Editing an antibody Fv against the mRNA interferase YafQ

The target, bacterial YafQ: MALFKHVNELLVAGEQLPVKNRDHILTGNWKGHRECHIEPDWLLIYRVNEVEKEIEYVRMGSHSDLF

The starting Fv: VH: QVQLPESGPRLVKPSETLSLTCSVSGESISNSYYYWTWIRQHPGKGLEWIGNINYKGHTYYSPSLKTRLTISIDTSKNQFYLRLNSATAADTAVYYCAREVTEYDDDGNWIVAMDVWGQGTTVTVSS VL: DIVMTQSPLSLPVTPGEPASISCRSSQSVVDEDGDIRLDWYLQKPGQSPQLLIYLSSKRFSGVPDRFSGSGSGTYFTLKISRVEAEDVGVYYCMQDDYLPLTFGQGTKVEIK

Predicted complex (target, then binder):
Amino acid sequence: MALFKHVNELLVAGEQLPVKNRDHILTGNWKGHRECHIEPDWLLIYRVNEVEKEIEYVRMGSHSDLF
Amino acid sequence: QVQLPESGPRLVKPSETLSLTCSVSGESISNSYYYWTWIRQHPGKGLEWIGNINYKGHTYYSPSLKTRLTISIDTSKNQFYLRLNSATAADTAVYYCAREVTEYDDDGNWIVAMDVWGQGTTVTVSS
Amino acid sequence: DIVMTQSPLSLPVTPGEPASISCRSSQSVVDEDGDIRLDWYLQKPGQSPQLLIYLSSKRFSGVPDRFSGSGSGTYFTLKISRVEAEDVGVYYCMQDDYLPLTFGQGTKVEIK
């Protein structure tokens, strides 16, 4: 998961993700979570714990797998 | 063939809201690989990216316009929209909508590109 | 914001001769895969922009092979090996590494 490793490094550092990763908030069933792309159709759903300074990685899959 | 005609008033008075519509034809606006994008071109100047939206309503806005800018989408009408509040003469431009794709090319490289553009509509802000 | 600076801003050409356009970014636009997030668009007279080159050097579908792109992390070049009359227009570089997406000022290519 070399692509996941780079995204994780940026998120832990509190840095903006590149355009291609399309990082954004989620609503509905995933309220409180964020989503980004680690490949064009491979999504990473995660949550930021600001109190613990942690990134919680919840789910990974294609768009059709997750939605 | 995919087309992205822009429409809306060509003359807007200062302090009023600039409102444009992009009508997507030839394909569904609901596609997870696409962002629907607004770009403008000022007289005698270059291109400026304004912002975009995907079919789920996720938006990205240029920081310079963010406080006045709303981009919205209506998937049932296959349209997306630009609203720019408190218009000034500096907002006079040709406005384009474009399809902004995120996908692999044939060689497996991850691209981000505006591969389809509307024909543009001129909006003048003046009294 | 990543500032994109083009040179020259005006480029008169003779058909059949080569042309070269430069673009410079205020910071590296190389991503973690080593891909150069630099694109070229052409706006022909009276038309909308069209994509020519992506990832610094890859030709978009239907773009003639007389167009070639190259560059480093901050300096990029678009070359036309033999200019044709249909190549006139304004050429823009654009970076797609970080938001906001930003264009160069444009280079107007026209026949002498």

Both the structures and the binding outcomes described here were computed, with no experimental measurements behind them. Residues are numbered sequentially along each chain, not by an antibody scheme.

The site on YafQ centred on V19 and the basic pair K20 and R22. In the starting model, the light chain covered the target from Q16 to K20 and reached the helix at H6. The heavy chain surrounded target R22 and extended over H24, the stretch from H37 to D41, and H63.

Trial 1. The edit was heavy-chain S32I, in CDR-H1, where serine rested against target H63. The result was predicted to be a better binder and became the current lead. Isoleucine kept H63 and also reached target D41, although heavy-chain Y55 and K56 lost their hydrogen bonds to H63. The larger side chain probably filled enough space to compensate.

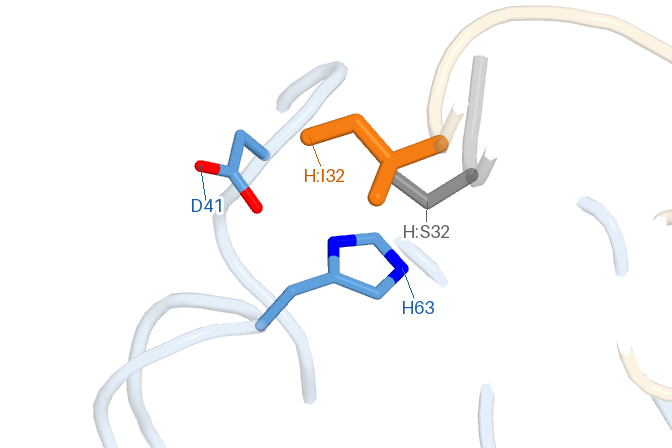
Heavy-chain S32I beside target D41 and H63, with the old side chain in gray, the new one in orange and target residues in blue. The close-ups each come from a single predicted structure, whose polar contacts are dashed; the description keeps to bonds found in a majority of the models.

Trial 2. Heavy-chain K56R changed a CDR-H2 lysine that only grazed target F67. With arginine introduced, modelled binding tightened, and the edit was kept. R56 lay against F67 and formed a salt bridge with target E35, presumably helped by its longer reach and broad guanidinium group.

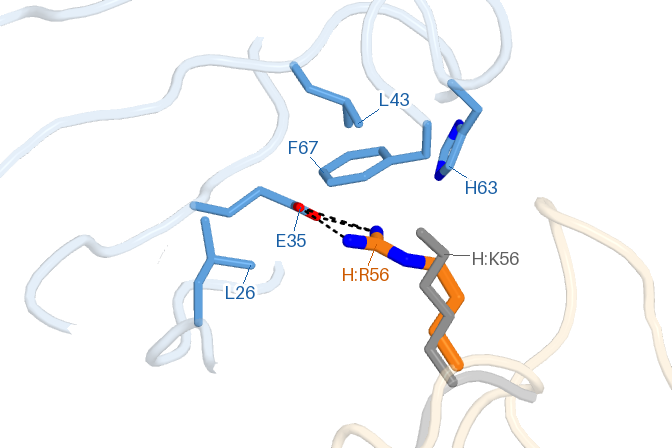
Heavy-chain K56R with target E35, F67 and nearby residues.

Trial 3. Heavy-chain Y55K/Y104D was combined with light-chain L101N. Y55 brushed target H63, Y104 in CDR-H3 hydrogen-bonded to target E39 while lying over E39 and P40, and L101 in CDR-L3 touched target V19. Per the model, recognition was severely impaired, and the set was dropped. No reliable pose emerged. An acid near E39 and a polar amide against V19 were both plausible liabilities, but their effects could not be separated.

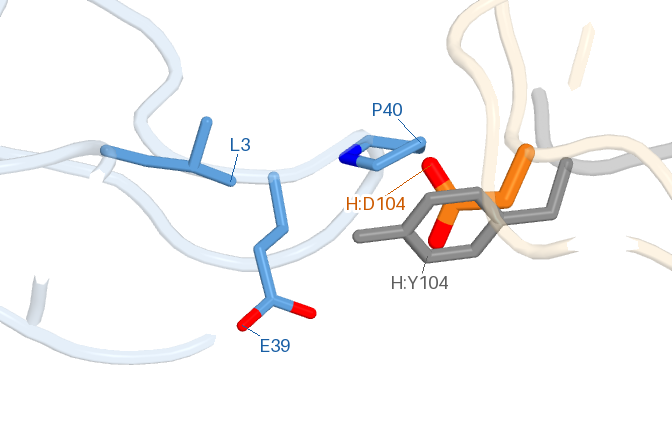
Heavy-chain Y104D, laid onto the earlier design's pose, with target L3, E39 and P40.

Trial 4. Heavy-chain W110H replaced the CDR-H3 tryptophan that spanned target K20 and H37 through P40. Predicted binding moved downward, so tryptophan stayed. Histidine gained a hydrogen bond to the K20 backbone but gave up H37 and I38, suggesting that the indole's breadth was worth more than an added polar contact.

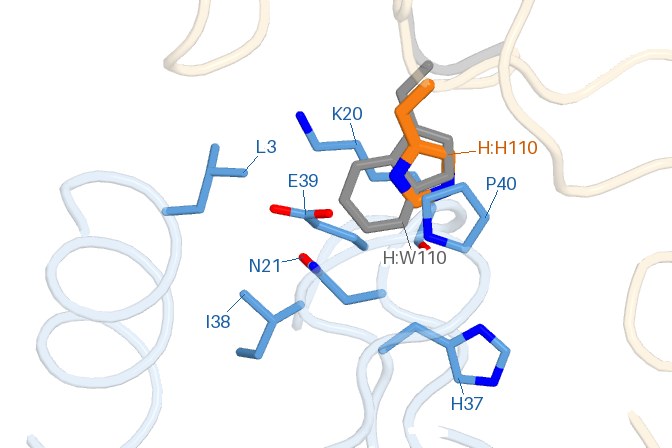
Heavy-chain W110H with target K20 and H37 through P40.

Trial 5. Light-chain L99F altered a CDR-L3 leucine sitting against target V19. In the mutant, computed binding was preserved, and the current lead was unchanged. Phenylalanine touched target R22 as well as V19, while heavy-chain T102 lost its hydrogen bond to R22, perhaps an even exchange.

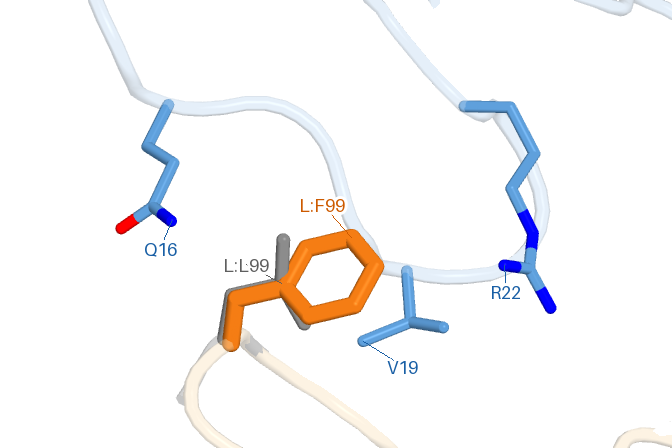
Light-chain L99F with target Q16, V19 and R22.

Trial 6. Heavy-chain Y104F removed the hydroxyl from the tyrosine that hydrogen-bonded to target E39. This was predicted to be a neutral change and was not adopted. The ring still covered target E39 and P40 without the bond, so it was probably the more useful part of the residue.

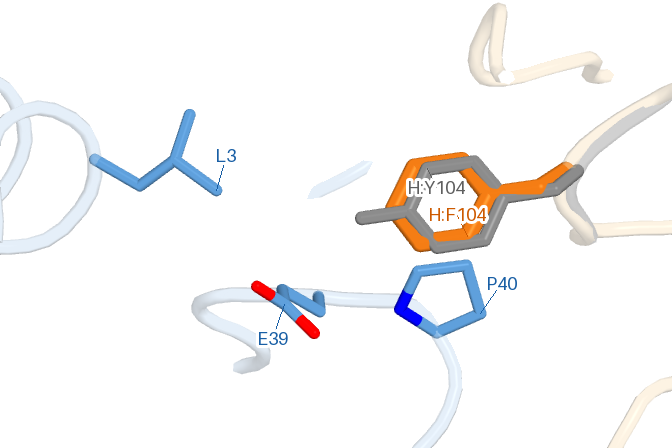
Heavy-chain Y104F with target L3, E39 and P40.

Trial 7. Heavy-chain E103D shortened a CDR-H3 acid that scarcely reached target P40. With aspartate in place, modelled binding held steady, and the current lead stood. The contact remained marginal, which likely explained the indifference. Heavy-chain T102 again lost its bond to target R22 at no apparent cost.

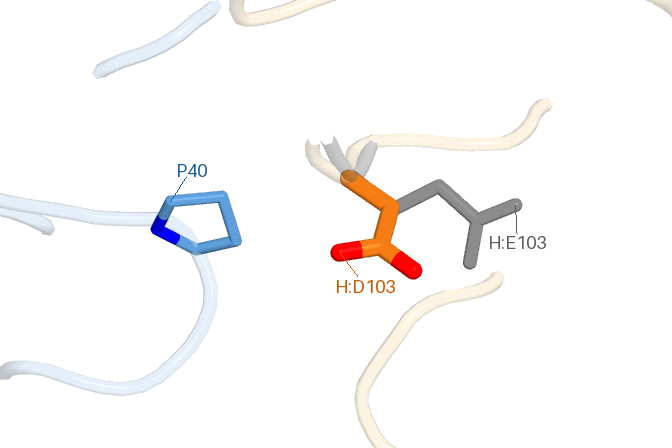
Heavy-chain E103D near target P40.

Trial 8. Heavy-chain T102H/Y104F/W110F reworked CDR-H3, where T102 hydrogen-bonded to target R22 and the aromatics covered the region around target E39 and P40. The model indicated a large loss of recognition, and the edits were discarded. There was no dependable pose to inspect. Since Y104F alone had been tolerated, suspicion fell on the bulkier residue at 102, the smaller ring at 110, or the combination.

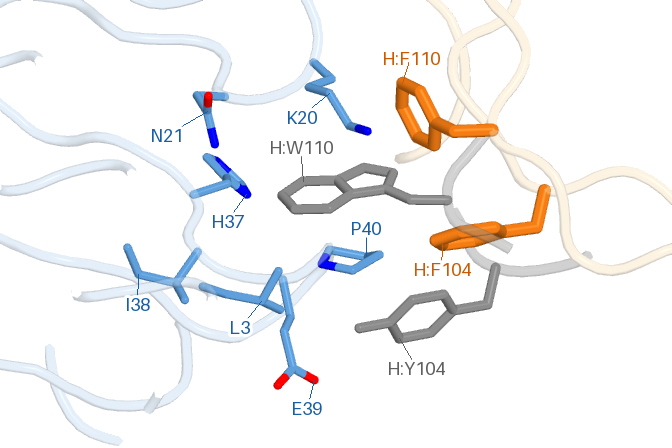
Heavy-chain W110F and Y104F with target K20 and H37 through P40.

Trial 9. In heavy-chain Y33L/Y35W/W110D, the outgoing CDR-H1 tyrosines touched target P40 and D41 (Y33) and target R22 (Y35), while W110 lay between target K20 and the H37 to P40 stretch. Predicted binding fell steeply, and nothing was kept. The complex could not be placed with confidence. Swapping the indole for a small acid near target E39 was a likely cause, though the other edits may have contributed.

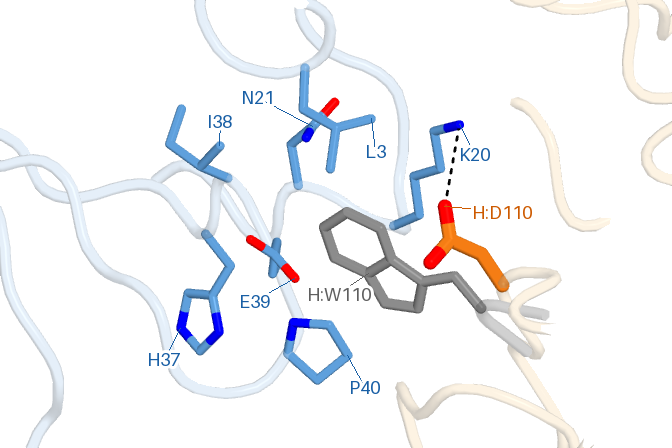
Heavy-chain W110D with target K20, E39 and their neighbours.

Trial 10. Light-chain D96T/D97L/L99F changed the CDR-L3 residues around target V19, which D96 skimmed, D97 held by a backbone-to-backbone hydrogen bond, and L99 leaned against. The mutant showed enhanced computed binding and became the current lead. L97 kept the backbone bond and added contact with target P18, while T96 and F99 met V19 much as before. Light-chain E32 and D33 gained hydrogen bonds to target H6, and D33 reached target L3. Heavy-chain Y60 lost its packing against target D23, T102 its bond to R22, and V112 its contact with V19. A less charged loop probably suited the nonpolar P18 and V19 patch.

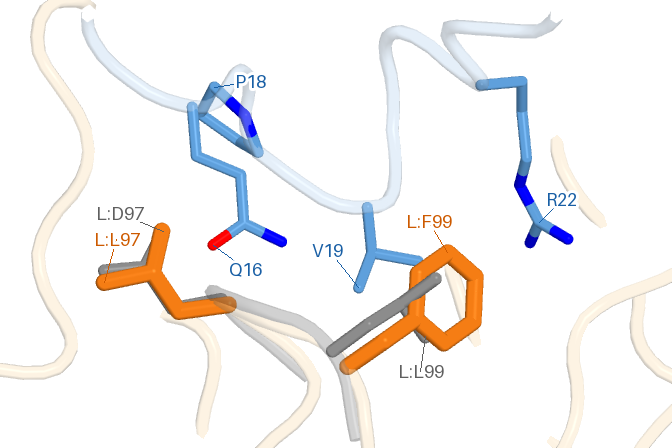
Light-chain L99F and D97L with target Q16, P18, V19 and R22.

Trial 11. Light-chain F99L restored leucine where phenylalanine touched target V19. The change was neutral in the prediction, and F99 stayed. Leucine made the same contact, implying that the preceding gain came from D96T, D97L or both.

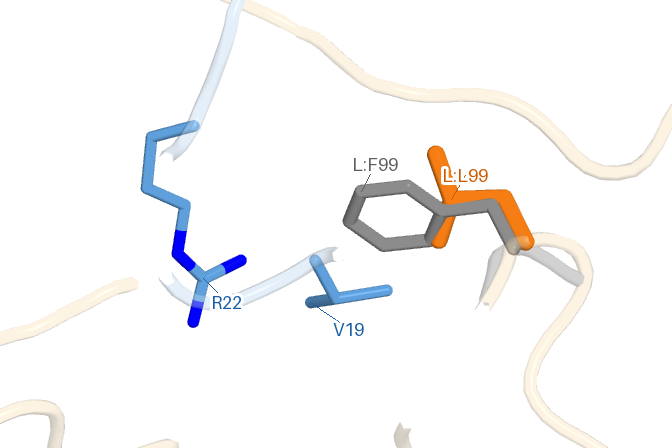
Light-chain F99L with target V19 and R22.

Trial 12. Heavy-chain N31G removed a CDR-H1 side chain that had no lasting contact with YafQ. With glycine introduced, expected binding was steady, and the edit was not carried forward. Glycine made no stable contact either, consistent with a position outside the interface.

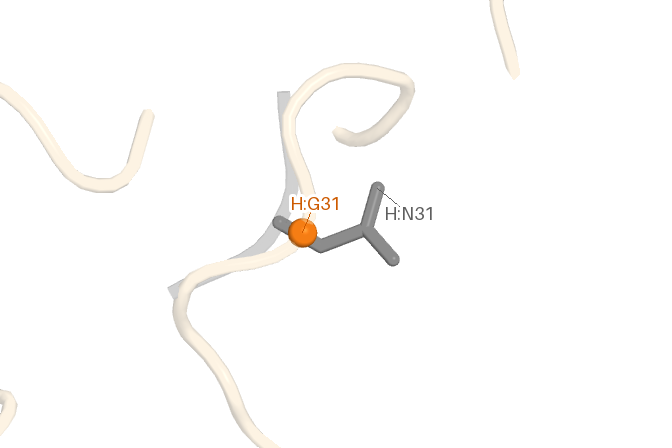
Heavy-chain N31G, with no target residue close enough to be drawn.

Trial 13. Heavy-chain Y104D, on its own, replaced the tyrosine lying over target E39 and P40. According to the model it impaired recognition, and tyrosine was retained. Aspartate touched P40 but lost E39. Light-chain contacts shifted too: E32 replaced D35 in a salt bridge to target K20, and the hold on target H6 and L3 loosened. Given that phenylalanine had been tolerated, loss of the ring and repulsion from E39 were the likely costs.

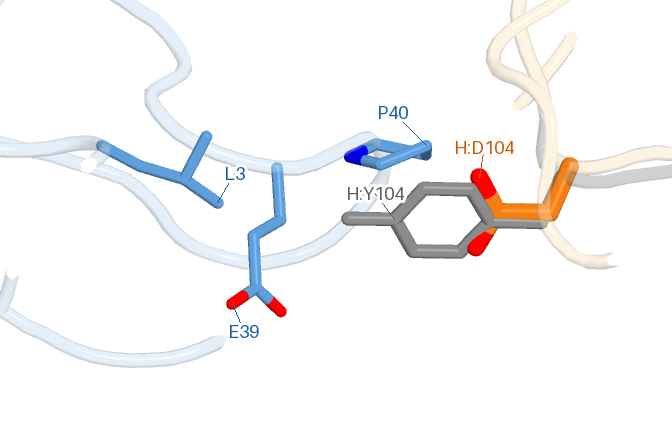
Heavy-chain Y104D with target L3, E39 and P40.

Trial 14. Heavy-chain N52D/Y55D/E100Q involved CDR-H2 residues N52 and Y55, in glancing contact with target R22 and H63 respectively, and CDR-H3 residue E100, salt-bridged to R22. Predicted binding moved upward, and all three edits entered the current lead. D52 now made the salt bridge, Q100 hydrogen-bonded to R22, and D55 had no persistent contact. The arginine may have been better served by an acid at 52 and a neutral partner at 100, but no edit was tested alone.

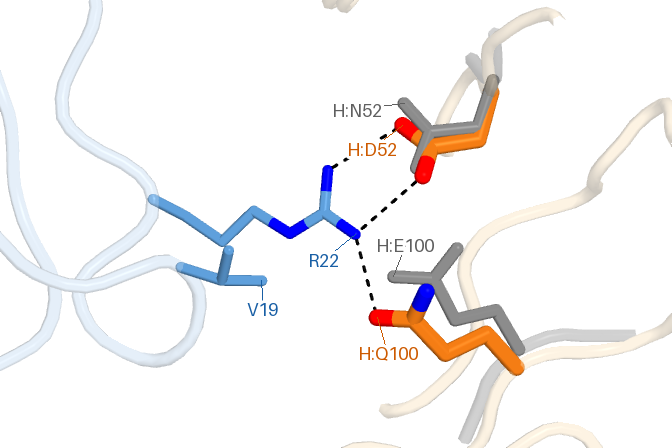
Heavy-chain E100Q and N52D with target V19 and R22.

Trial 15. Heavy-chain Q100D came with light-chain D33H/L101F. Q100 hydrogen-bonded to target R22, D33 in CDR-L1 engaged target L3, H6 and K20, and L101 touched target V19. Computed binding was diminished in this mutant, which was set aside. D100 formed a salt bridge with R22 and F101 kept V19. H33 stayed against L3 and H6 but lost the hydrogen bond to H6 and the salt bridge to K20. Light-chain D35 also lost its bridge to K20, and E32 its bond to H6 and contact with target L10. Weakening this acidic loop probably outweighed any gain at R22, though the edits were not separated.

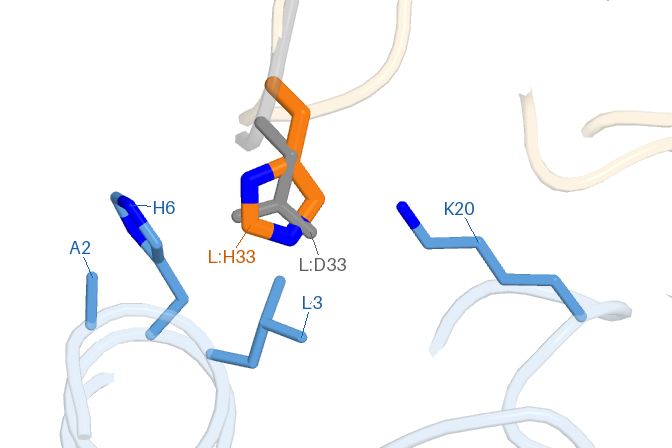
Light-chain D33H with target A2, L3, H6 and K20.

Trial 16. Heavy-chain V112K replaced a CDR-H3 valine nestled against target K20. It was predicted to be a far worse binder and was rejected. No trustworthy pose was found, but a long, positive side chain beside K20 would plausibly bring both crowding and repulsion.

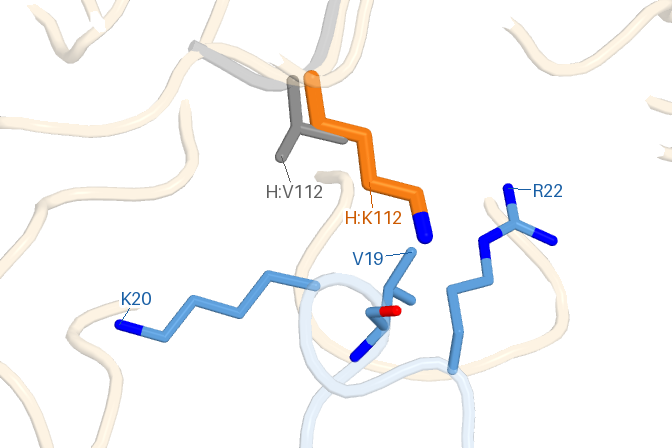
Heavy-chain V112K, laid onto the earlier design's pose, with target V19, K20 and R22.

Trial 17. Heavy-chain Y60F changed a CDR-H2 tyrosine that lay against target R22 and hydrogen-bonded to H24 and the backbone of R22 and D23. Per the model, recognition remained intact, and the current lead stood. Phenylalanine kept the packing and lost the hydrogen bonds. The contacts did not explain why that cost so little.

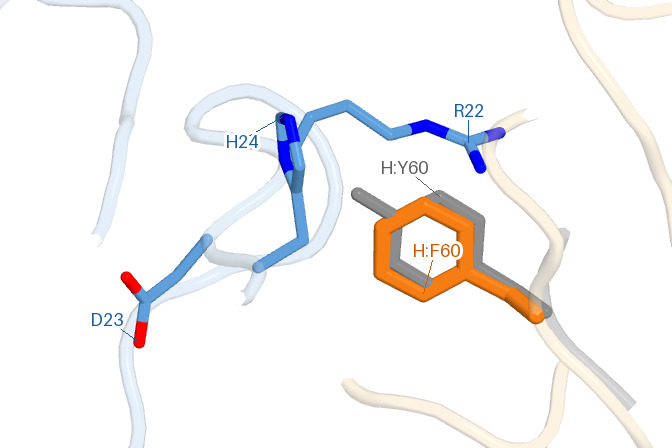
Heavy-chain Y60F with target R22, D23 and H24.

The best design was the one from trial 14, carrying heavy-chain S32I/N52D/Y55D/K56R/E100Q and light-chain D96T/D97L/L99F. It was predicted to bind far better than the starting Fv, with a confidently modelled interface.

Its sequence: VH: QVQLPESGPRLVKPSETLSLTCSVSGESISNIYYYWTWIRQHPGKGLEWIGDINDRGHTYYSPSLKTRLTISIDTSKNQFYLRLNSATAADTAVYYCARQVTEYDDDGNWIVAMDVWGQGTTVTVSS VL: DIVMTQSPLSLPVTPGEPASISCRSSQSVVDEDGDIRLDWYLQKPGQSPQLLIYLSSKRFSGVPDRFSGSGSGTYFTLKISRVEAEDVGVYYCMQTLYFPLTFGQGTKVEIK

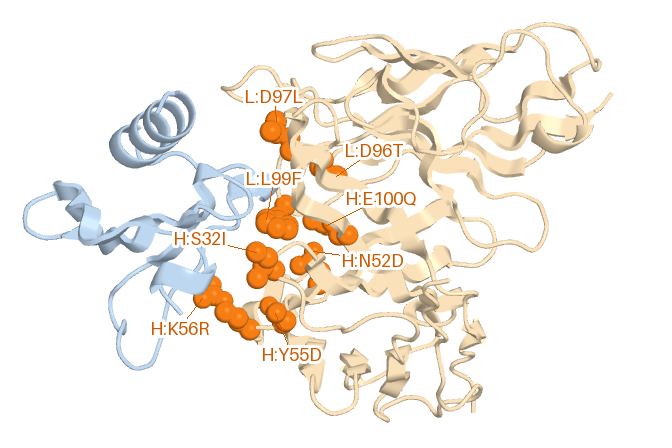
The whole final complex, with the target in pale blue, the binder in pale orange and the side chains that differ from the start as orange spheres.

Overall, the predictions favored acidic partners for the target's basic pair: light-chain D31, D33 and D35 around K20, and heavy-chain D52, supported by a polar Q100, at R22. They favored arginine at heavy-chain 56 for target E35 and F67, and isoleucine at heavy-chain 32 between target D41 and H63. The target's H37 to P40 stretch was best covered by aromatics, with tryptophan at heavy-chain 110 and tyrosine or phenylalanine at 104. Target P18 and V19 appeared to suit nonpolar residues at light-chain 97, 99 and 101, with leucine or phenylalanine serving equally at 99. The hydroxyls of heavy-chain Y60 and Y104 were each dispensable. The predictions argued against shrinking heavy-chain W110, putting an acid at heavy-chain 104 beside target E39, placing lysine at heavy-chain 112 next to target K20 and, less certainly, thinning the light-chain acids around that same lysine.